# Reviewing a nanobody against an AraC/XylS-type helix-turn-helix domain

The site on this HTH araC/xylS-type domain-containing protein from Hyphomicrobiales posed a mixed chemical problem. Its helices and adjoining loops placed aliphatic and aromatic side chains beside amides and charged groups, so a binder had to cover greasy surface while accommodating polar neighbors. All structures and outcomes here were computed, with each effect judged from a predicted interface and nothing measured in a lab.

Target sequence: MSLRSFTRHFKKKTGTTFTQRLLNHRLAAAQRLLETSSCSIEQVADLAGFGSTVSLRQHFTRAFSISPASYRRQFKSSPISEAA

Starting nanobody (VHH): QVQLQESGGGLVQAGGSLRLSCAASERLSDDYSVGWFRQGPGKEREFAAAIRLLLGITYYADSVKGRFTISRDNDKNTVYLQMNSLKPDDTAVYYCAAVDWPKSPFPWRPEKYAYWGQGTQVTVSS

The predicted pose of the binder on its target:
């Protein structure tokens, strides 16, 4: 089974491509780092597996309609407290 | 279209425990977040707890942190809210809600949640 054939079958069965699931994991990891740490956006991009701040910003903004920095600020002003 | 049903509410003495269940009509994919909100007498609806199903990340309001635990079962159809050390101030109708996680990245904001249960009453007597 080729990669393209696998991806097509995976999407048909699950409603989400394998590539999209990997991206979602990286986005969730980035959000967690933004919530629980003071890592720079560069460190967040590296640790979450994006490879660059440009890649992180592009995918994060496309998914959530908000920048990583703005997400961190809004989370820290929320009624939810989280200790690292 | 997901339908949610809460269960497990009831009357309990202060200091007691209850476990609420939120059953979904179909398996929730990891793209969902599930939240619990509550509305006490004469109060506005407020956030209690949420779980982002992807990676199992949990969030709690300060008023319940350390006392409430949100979790999901292995078949991915049910989310639980374990409530320990209950206080009279916890008396409320408890609602579960669900949303496609990217559409609501802030779990405490109820207005973005797309699917809501009918609610279950929890009453904590002193």
């Amino acid at each position: 089974m080729s990669l393209r054939s696998f991806t097509r079958h995976f999407k048909k069965k699950t409603g989400t491509t394998f590539t999209q699931r990997l991206l979602n994991h990286r986005l969730a990891a980035a959000q967690r780092l933004l919530e629980t740490s003071s890592c720079s956006i560069e460190q967040v991009a590296d640790l979450a597996g994006f490879g660059s701040t440009v890649s992180l910003r592009q995918h994060f903004t496309r998914a959530f309609s908000i920048s990583p920095a703005s997400y961190r600020r809004q989370f820290k002003s929320s009624p939810i407290s989280e200790a690292a | 279209q997901v339908q949610l049903q809460e269960s497990g509410g009831g009357l309990v003495q202060a200091g007691g425990s209850l476990r609420l269940s939120c059953a979904a009509s179909e398996r929730l994919s990891d793209d969902y977040s599930v939240g619990w909100f509550r509305q006490g007498p004469g109060k506005e609806r407020e956030f209690a707890a949420a779980i982002r199903l992807l990676l199992g990340i949990t969030y709690y309001a300060d008023s319940v942190k350390g006392r409430f635990t949100i979790s999901r079962d292995n078949d991915k159809n049910t989310v639980y809210l374990q409530m320990n050390s209950l206080k009279p101030d916890d008396t409320a109708v408890y609602y579960c809600a669900a949303v496609d996680w990217p559409k609501s990245p802030f779990p405490w904001r109820p207005e973005k949640y797309a699917y809501w249960g009918q609610g279950t009453q929890v009453t904590v007597s002193s």

Numbering is sequential along each chain and follows no antibody scheme. Each variant was made from the incumbent, the best design at that point, and compared with it.

## 1. L54R/L55P/P102T

In the binder's CDR2, Leu54 lay against target Asn24, His25 and Ala28, and Leu55 against Ala28. In CDR3, Pro102 met target Phe64. With all three replaced, predicted binding was far weaker.

Arg54 sat near the like-charged target Arg21, Pro55 had no lasting contact, and Thr102 met target Asn24. Binder Asp31 also lost its hydrogen bond to that asparagine. Repulsion and lost nonpolar contact probably both contributed.

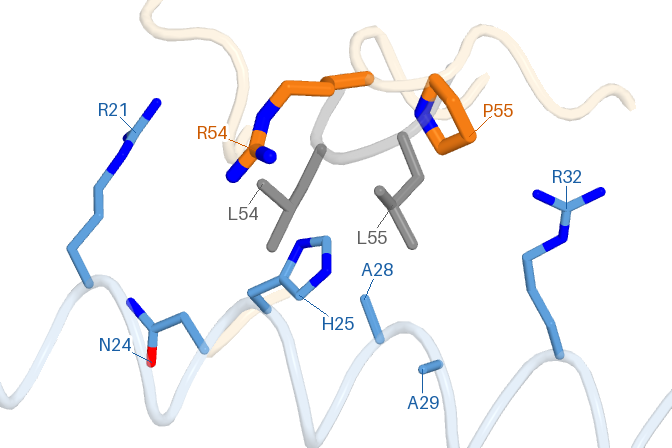
L54R and L55P are shown near target Arg21, Asn24, His25 and Ala28, with old side chains gray, new ones orange and target residues blue. In every panel, a dashed line is a polar contact in that particular model; the text counts only contacts that most of the models share.

## 2. L54E/Y59E/F106A

Besides Leu54 on the helix around target Ala28, this variant replaced two aromatics. Tyr59 had hydrogen-bonded to target Glu35 and touched Phe75 and Ile80, while Phe106 had rested among target Ile66, Tyr71 and Gln74. The result was expected to be a much weaker binder.

The complex could not be placed reliably, so no new contacts could be read. Stripping several large side chains while adding acids plausibly left too little complementary surface.

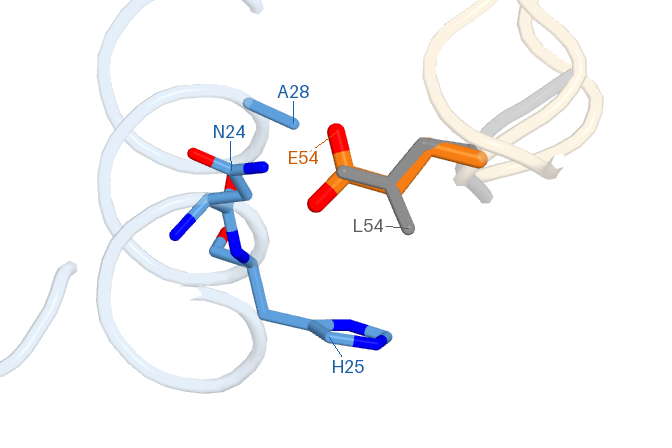
L54E is shown with the variant laid onto the earlier design's pose, beside target Asn24, His25 and Ala28.

## 3. L54S/W108S

Serine replaced both Leu54, which covered target Asn24, His25 and Ala28, and Trp108, which spanned target Phe75, Ser78 and Ile80. Predicted binding weakened.

Ser54 only grazed target His25 and Ala28, and Ser108 kept just Ile80. New contacts along the target's C-terminal loop apparently did not repay the lost hydrophobic burial.

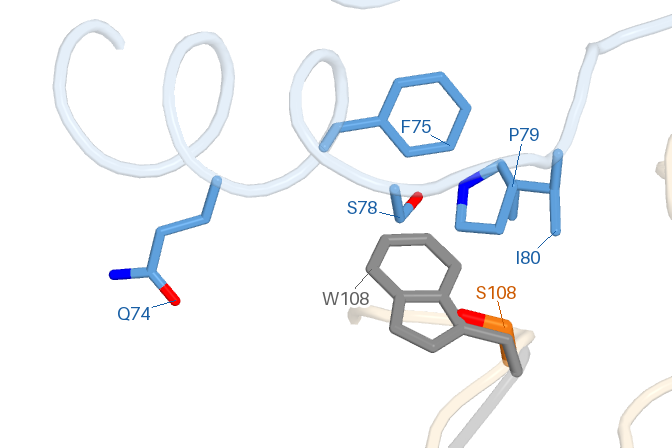
W108S is shown with target Phe75, Ser78 and Ile80.

## 4. Y59W/P105T

Binder Tyr59 bridged target Glu35, Phe75 and Ile80, and Pro105 leaned on target Phe64. Changing them made predicted binding far weaker, leaving the starting design as the incumbent.

The contacts explained little: Trp59 kept the tyrosine's partners, and Thr105 added target Tyr71, although binder Trp101 lost its packing against target Gln31. Extra bulk at 59 or a looser CDR3 without proline may have mattered.

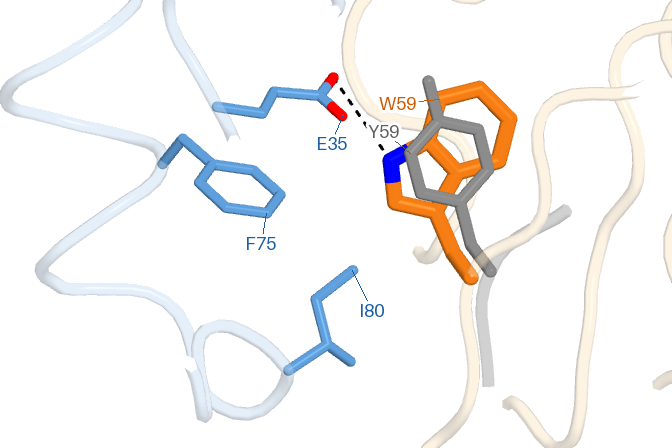
Y59W is shown beside target Glu35, Phe75 and Ile80.

## 5. I57S/W108Y

Ile57 had touched target Arg32, and Trp108 had covered target Phe75, Ser78 and Ile80. This variant was expected to be a stronger binder, and both substitutions were carried forward.

Ser57 only brushed target Arg32 and Glu82, while Tyr108 retained Ser78 and Ile80. Elsewhere, binder Tyr59 reached target Glu82, Lys65 hydrogen-bonded to target Ser81, and the Pro105 backbone bonded to target Tyr71. Smaller side chains may have let neighboring residues settle closer, though neither substitution was tested alone.

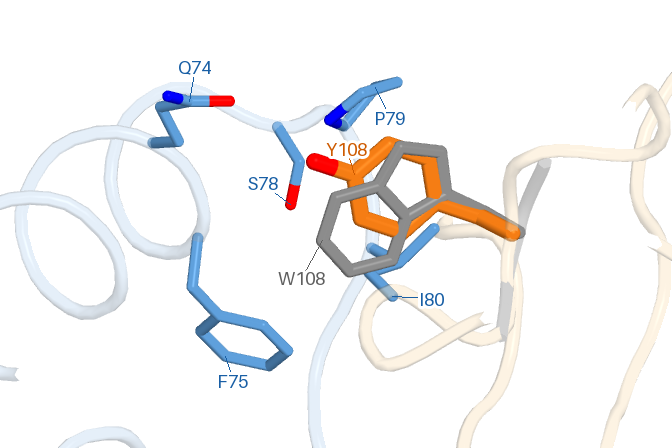
W108Y is shown against target Phe75, Ser78 and Ile80.

## 6. D31E/L54T/F106V

In the new incumbent, CDR1 Asp31 hydrogen-bonded to target Asn24, Leu54 lay across the same helix, and Phe106 contacted target Ile66, Tyr71, Gln74 and Phe75. Predicted binding was much weaker after the substitutions.

Glu31 preserved the hydrogen bond, but Thr54 no longer reached target Asn24 and Val106 met only Tyr71. The short, branched replacements probably lacked the reach of leucine and phenylalanine.

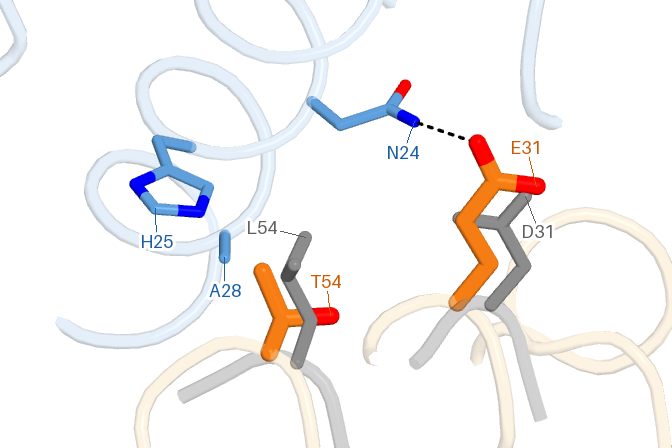
L54T and D31E are shown with target Asn24, His25 and Ala28.

## 7. L55I/Y59D

Leu55 sat over target Ala28 and Ala29, while Tyr59 bonded to target Glu35 and lay along Phe75, Ile80 and Glu82. The pair of substitutions gave weaker predicted binding.

Ile55 kept only target Ala28. Asp59 still touched target Ile80 and formed a salt bridge with Arg32, but it also approached the acidic Glu35. Backbone hydrogen bonds from binder Thr58 and Tyr60 to target Ala83 and Ser81 disappeared. Repulsion and lost backbone pairing may have outweighed the salt bridge.

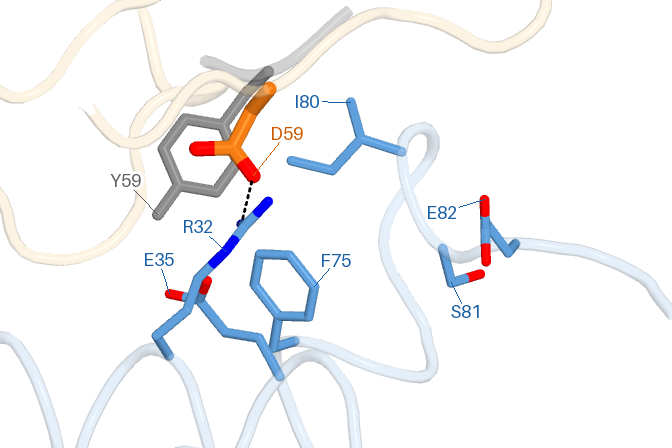
Y59D is shown among target Arg32, Glu35, Phe75 and Ile80.

## 8. R52N/L55I

Binder Arg52 hydrogen-bonded to target Gln31 and formed a salt bridge with Glu35, and Leu55 covered target Ala28 and Ala29. A weaker binder was expected from replacing them.

Asn52 made no persistent contact, and Ile55 touched target Ala28 and Arg32. A short, neutral asparagine likely could not supply arginine's reach or charge, though L55I could have shared the blame.

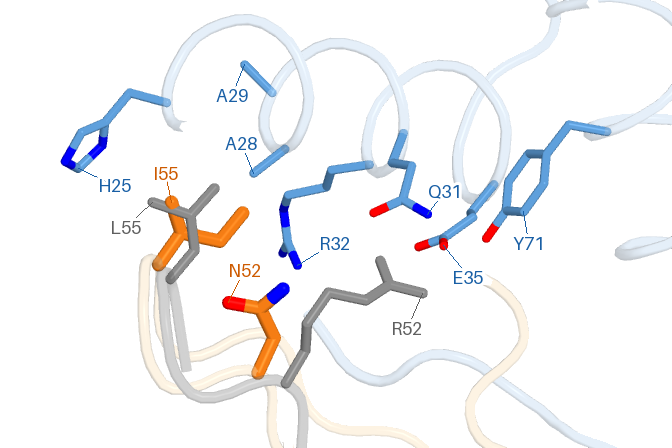
L55I and R52N are shown near target Ala28, Gln31, Arg32 and Glu35.

## 9. D30P/Y59V/F106P

Asp30 only skimmed target Arg21, whereas Tyr59 engaged the target around Glu35 and Phe75, and Phe106 the patch around Ile66 and Tyr71. Predicted binding became far weaker.

No dependable binding arrangement emerged. Losing both rings could account for this, and the prolines may also have distorted CDR1 and CDR3.

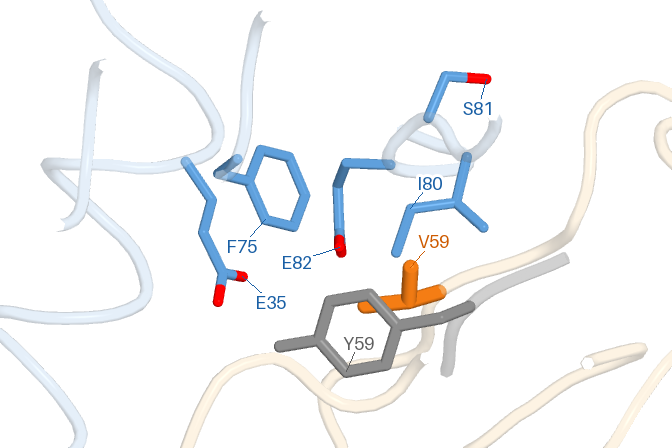
Y59V is shown with target Glu35, Phe75, Ile80 and Glu82.

## 10. W101F/P102L/K112R

Within CDR3, Trp101 contacted target Leu27, Ala28 and Phe64, Pro102 also met Phe64, and Lys112 had no regular partner. Predicted binding was stronger, and this variant became the incumbent.

Phe101 fitted against target Asn24, Ala28, Gln31 and Phe64, Leu102 stayed on Phe64, and Arg112 remained unengaged. The binder's Pro105 backbone gained a hydrogen bond to target Gln31, and its Asp62 replaced Lys65 in bonding to target Ser81. A smaller ring beside a flexible leucine may have suited this surface, but the credit could not be divided.

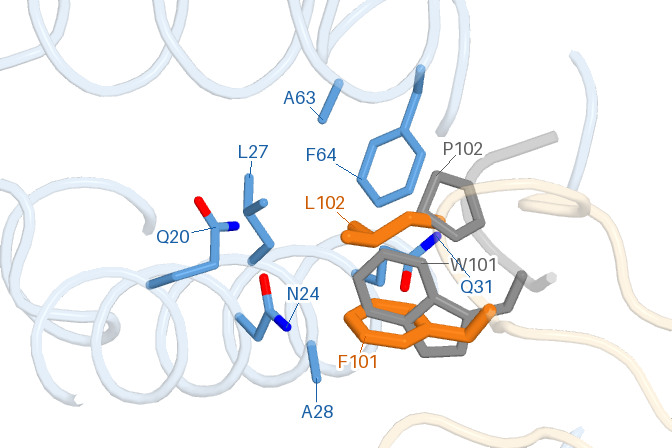
W101F and P102L are shown against target Asn24, Ala28, Gln31 and Phe64.

## 11. D30N/L55S/F101W

Asp30 lay at the edge of target Arg21, Leu55 covered target Ala28, Ala29 and Arg32, and Phe101 sat between that helix and target Phe64. This combination was expected to be a far weaker binder.

Trp101 kept the phenylalanine's partners and added target Leu27, but Ser55 made only glancing contact and Asn30 none that lasted. Binder Leu54 lost target Ala28, and Asp31 lost its bond to target Asn24. Uncovering the helix seemed a likely cost, alongside any effect of restoring tryptophan.

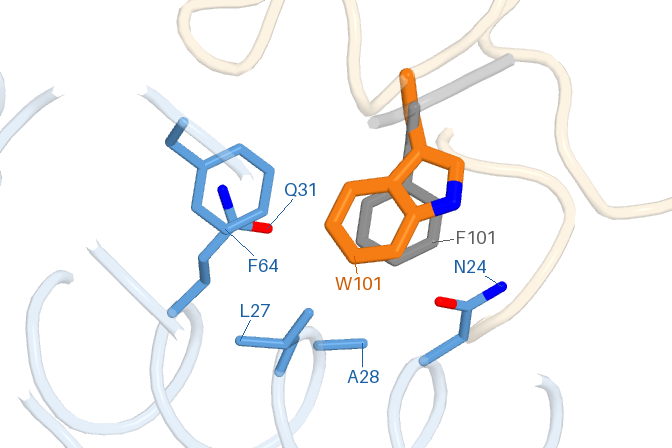
F101W is shown with target Asn24, Leu27, Ala28, Gln31 and Phe64.

## 12. Y59T/S104A

Tyr59 still hydrogen-bonded to target Glu35 and touched Phe75, Ile80 and Glu82, while Ser104 had no consistent target contact. Predicted binding strengthened, so both substitutions entered the incumbent.

The contacts did not explain the gain. Thr59 kept only target Phe75, Ala104 found no partner, and binder Asp62 lost its bond to target Ser81. A subtler change in fit or loop conformation was possible, and the tyrosine's hydrogen bond appeared dispensable in this setting.

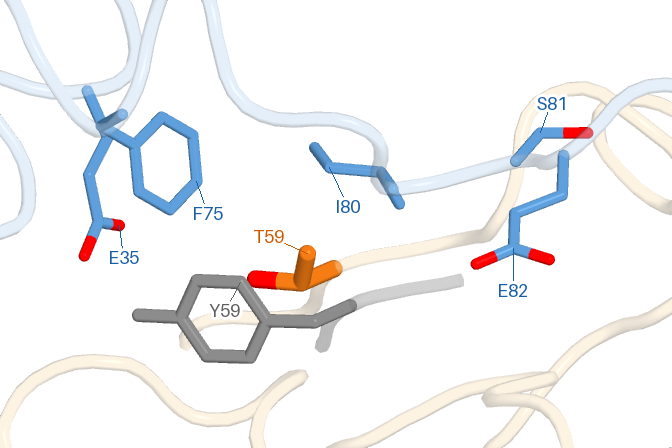
Y59T is shown beside target Glu35, Phe75, Ile80 and Glu82.

## 13. D31T/F106L

Asp31 supplied a hydrogen bond to target Asn24, and Phe106 nestled against target Ile66, Tyr71 and Gln74. Replacing both left predicted binding far weaker.

Thr31 touched target Asn24 without bonding, and Leu106 shifted to target Tyr71 and Phe75. Binder Arg109 also lost its hydrogen bond to target Gln74. Leucine may have filled the patch less well than a flat ring, with the lost polar contacts adding to the cost.

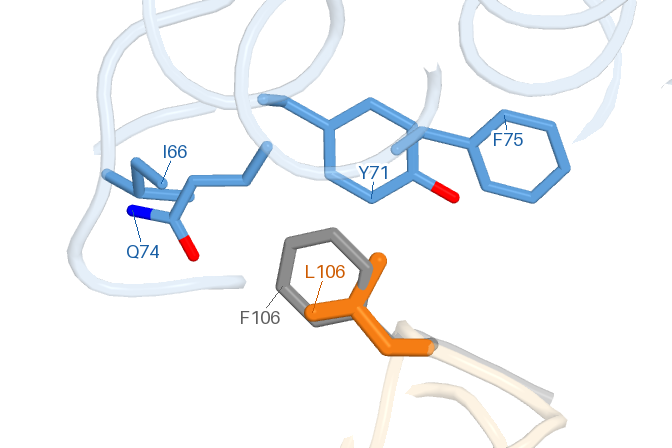
F106L is shown among target Ile66, Tyr71, Gln74 and Phe75.

## 14. L102P/Y108F

Leu102 rested on target Phe64, and Tyr108 on target Phe75, Ser78 and Ile80. The variant was expected to be a much weaker binder.

Pro102 made only marginal contact with target Asn24, Ala63 and Phe64, whereas Phe108 kept the tyrosine's partners. Looser packing at target Phe64 was a plausible cause, although a role for the missing hydroxyl could not be excluded.

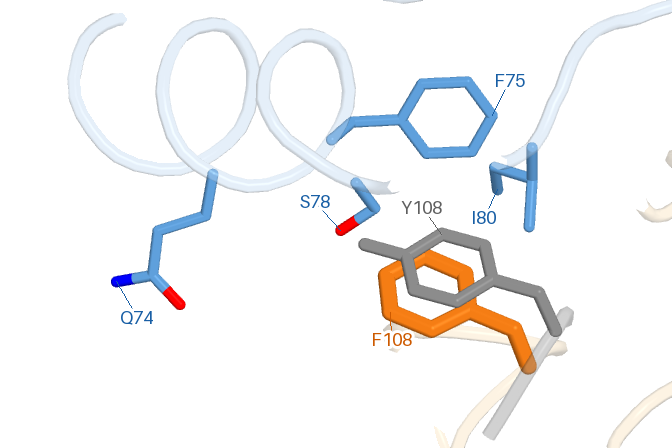
Y108F is shown with target Gln74, Phe75, Ser78 and Ile80.

## 15. S57V/F106I

Ser57 lightly touched target Arg32, while Phe106 occupied the target's Ile66, Tyr71 and Gln74 patch. Predicted binding was far weaker than the incumbent's.

Val57 made fuller contact with target Arg32, and Ile106 retained Tyr71 and Gln74 but missed Ile66. Valine and leucine at 106 had missed it too, suggesting that the ring's reach mattered. Added bulk at 57 might also have hurt.

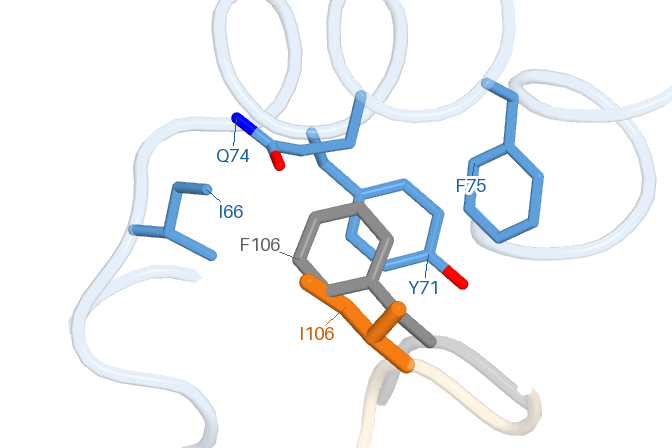
F106I is shown against target Ile66, Tyr71, Gln74 and Phe75.

## 16. T59Y/F101S

Thr59 touched target Phe75, and Phe101 contacted target Asn24, Ala28 and Phe64. With these replaced, predicted binding was weaker.

Tyr59 recovered its former contacts, including the bond to target Glu35, but Ser101 scarcely reached target Phe64. Binder Arg52 lost its bond to target Gln31, and Leu54 left target Ala28. The ring at 101 may therefore have helped seat CDR2 as well.

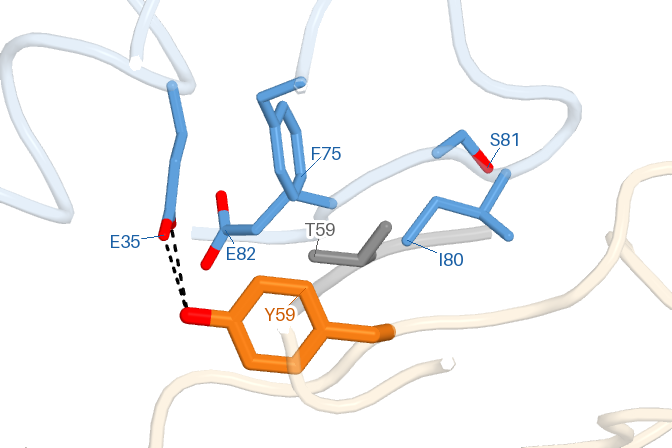
T59Y is shown near target Glu35, Phe75, Ile80 and Glu82.

## The resulting design

Variant 12 was the best overall, carrying I57S/Y59T/W101F/P102L/S104A/W108Y/K112R. Its interface was modelled with confidence, and its predicted binding was far stronger than the starting design's.

Final sequence: QVQLQESGGGLVQAGGSLRLSCAASERLSDDYSVGWFRQGPGKEREFAAAIRLLLGSTTYADSVKGRFTISRDNDKNTVYLQMNSLKPDDTAVYYCAAVDFLKAPFPYRPERYAYWGQGTQVTVSS

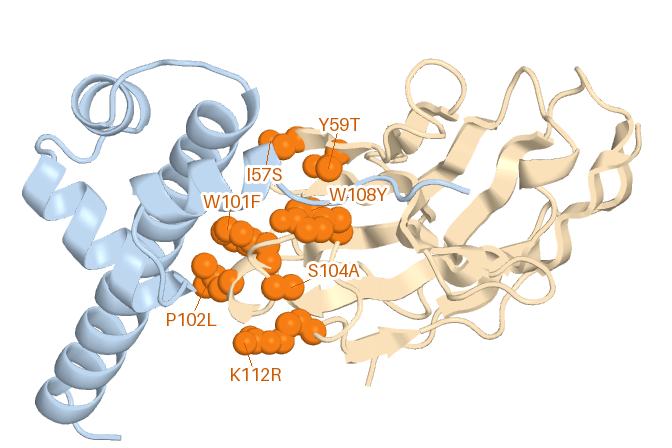
The whole final complex is shown with the target pale blue, the binder pale orange and side chains that differ from the start as orange spheres.

## What the predictions favored

Because substitutions always came in groups, preferences at single positions remained inferences. In the binder's CDR3, the predictions favored a hydrophobic cluster of Phe101, Leu102 and Pro105 around target Phe64, the Phe106 ring reaching target Ile66 and Tyr71, and Tyr108 along target Phe75 and Ile80.

In CDR2, they favored leucines at 54 and 55 over target Ala28, with small polar residues, serine and threonine, at 57 and 59. Polar links came from Arg52 to target Gln31 and Glu35, from CDR1 Asp31 to target Asn24, and from the unvaried CDR3 Arg109 to target Gln74.

The predictions disfavored variants with charged or small polar residues in place of the CDR2 leucines, an acid at 59 near target Glu35, a short neutral residue at 52, newly introduced loop prolines, or a nonaromatic side chain at 101 or 106.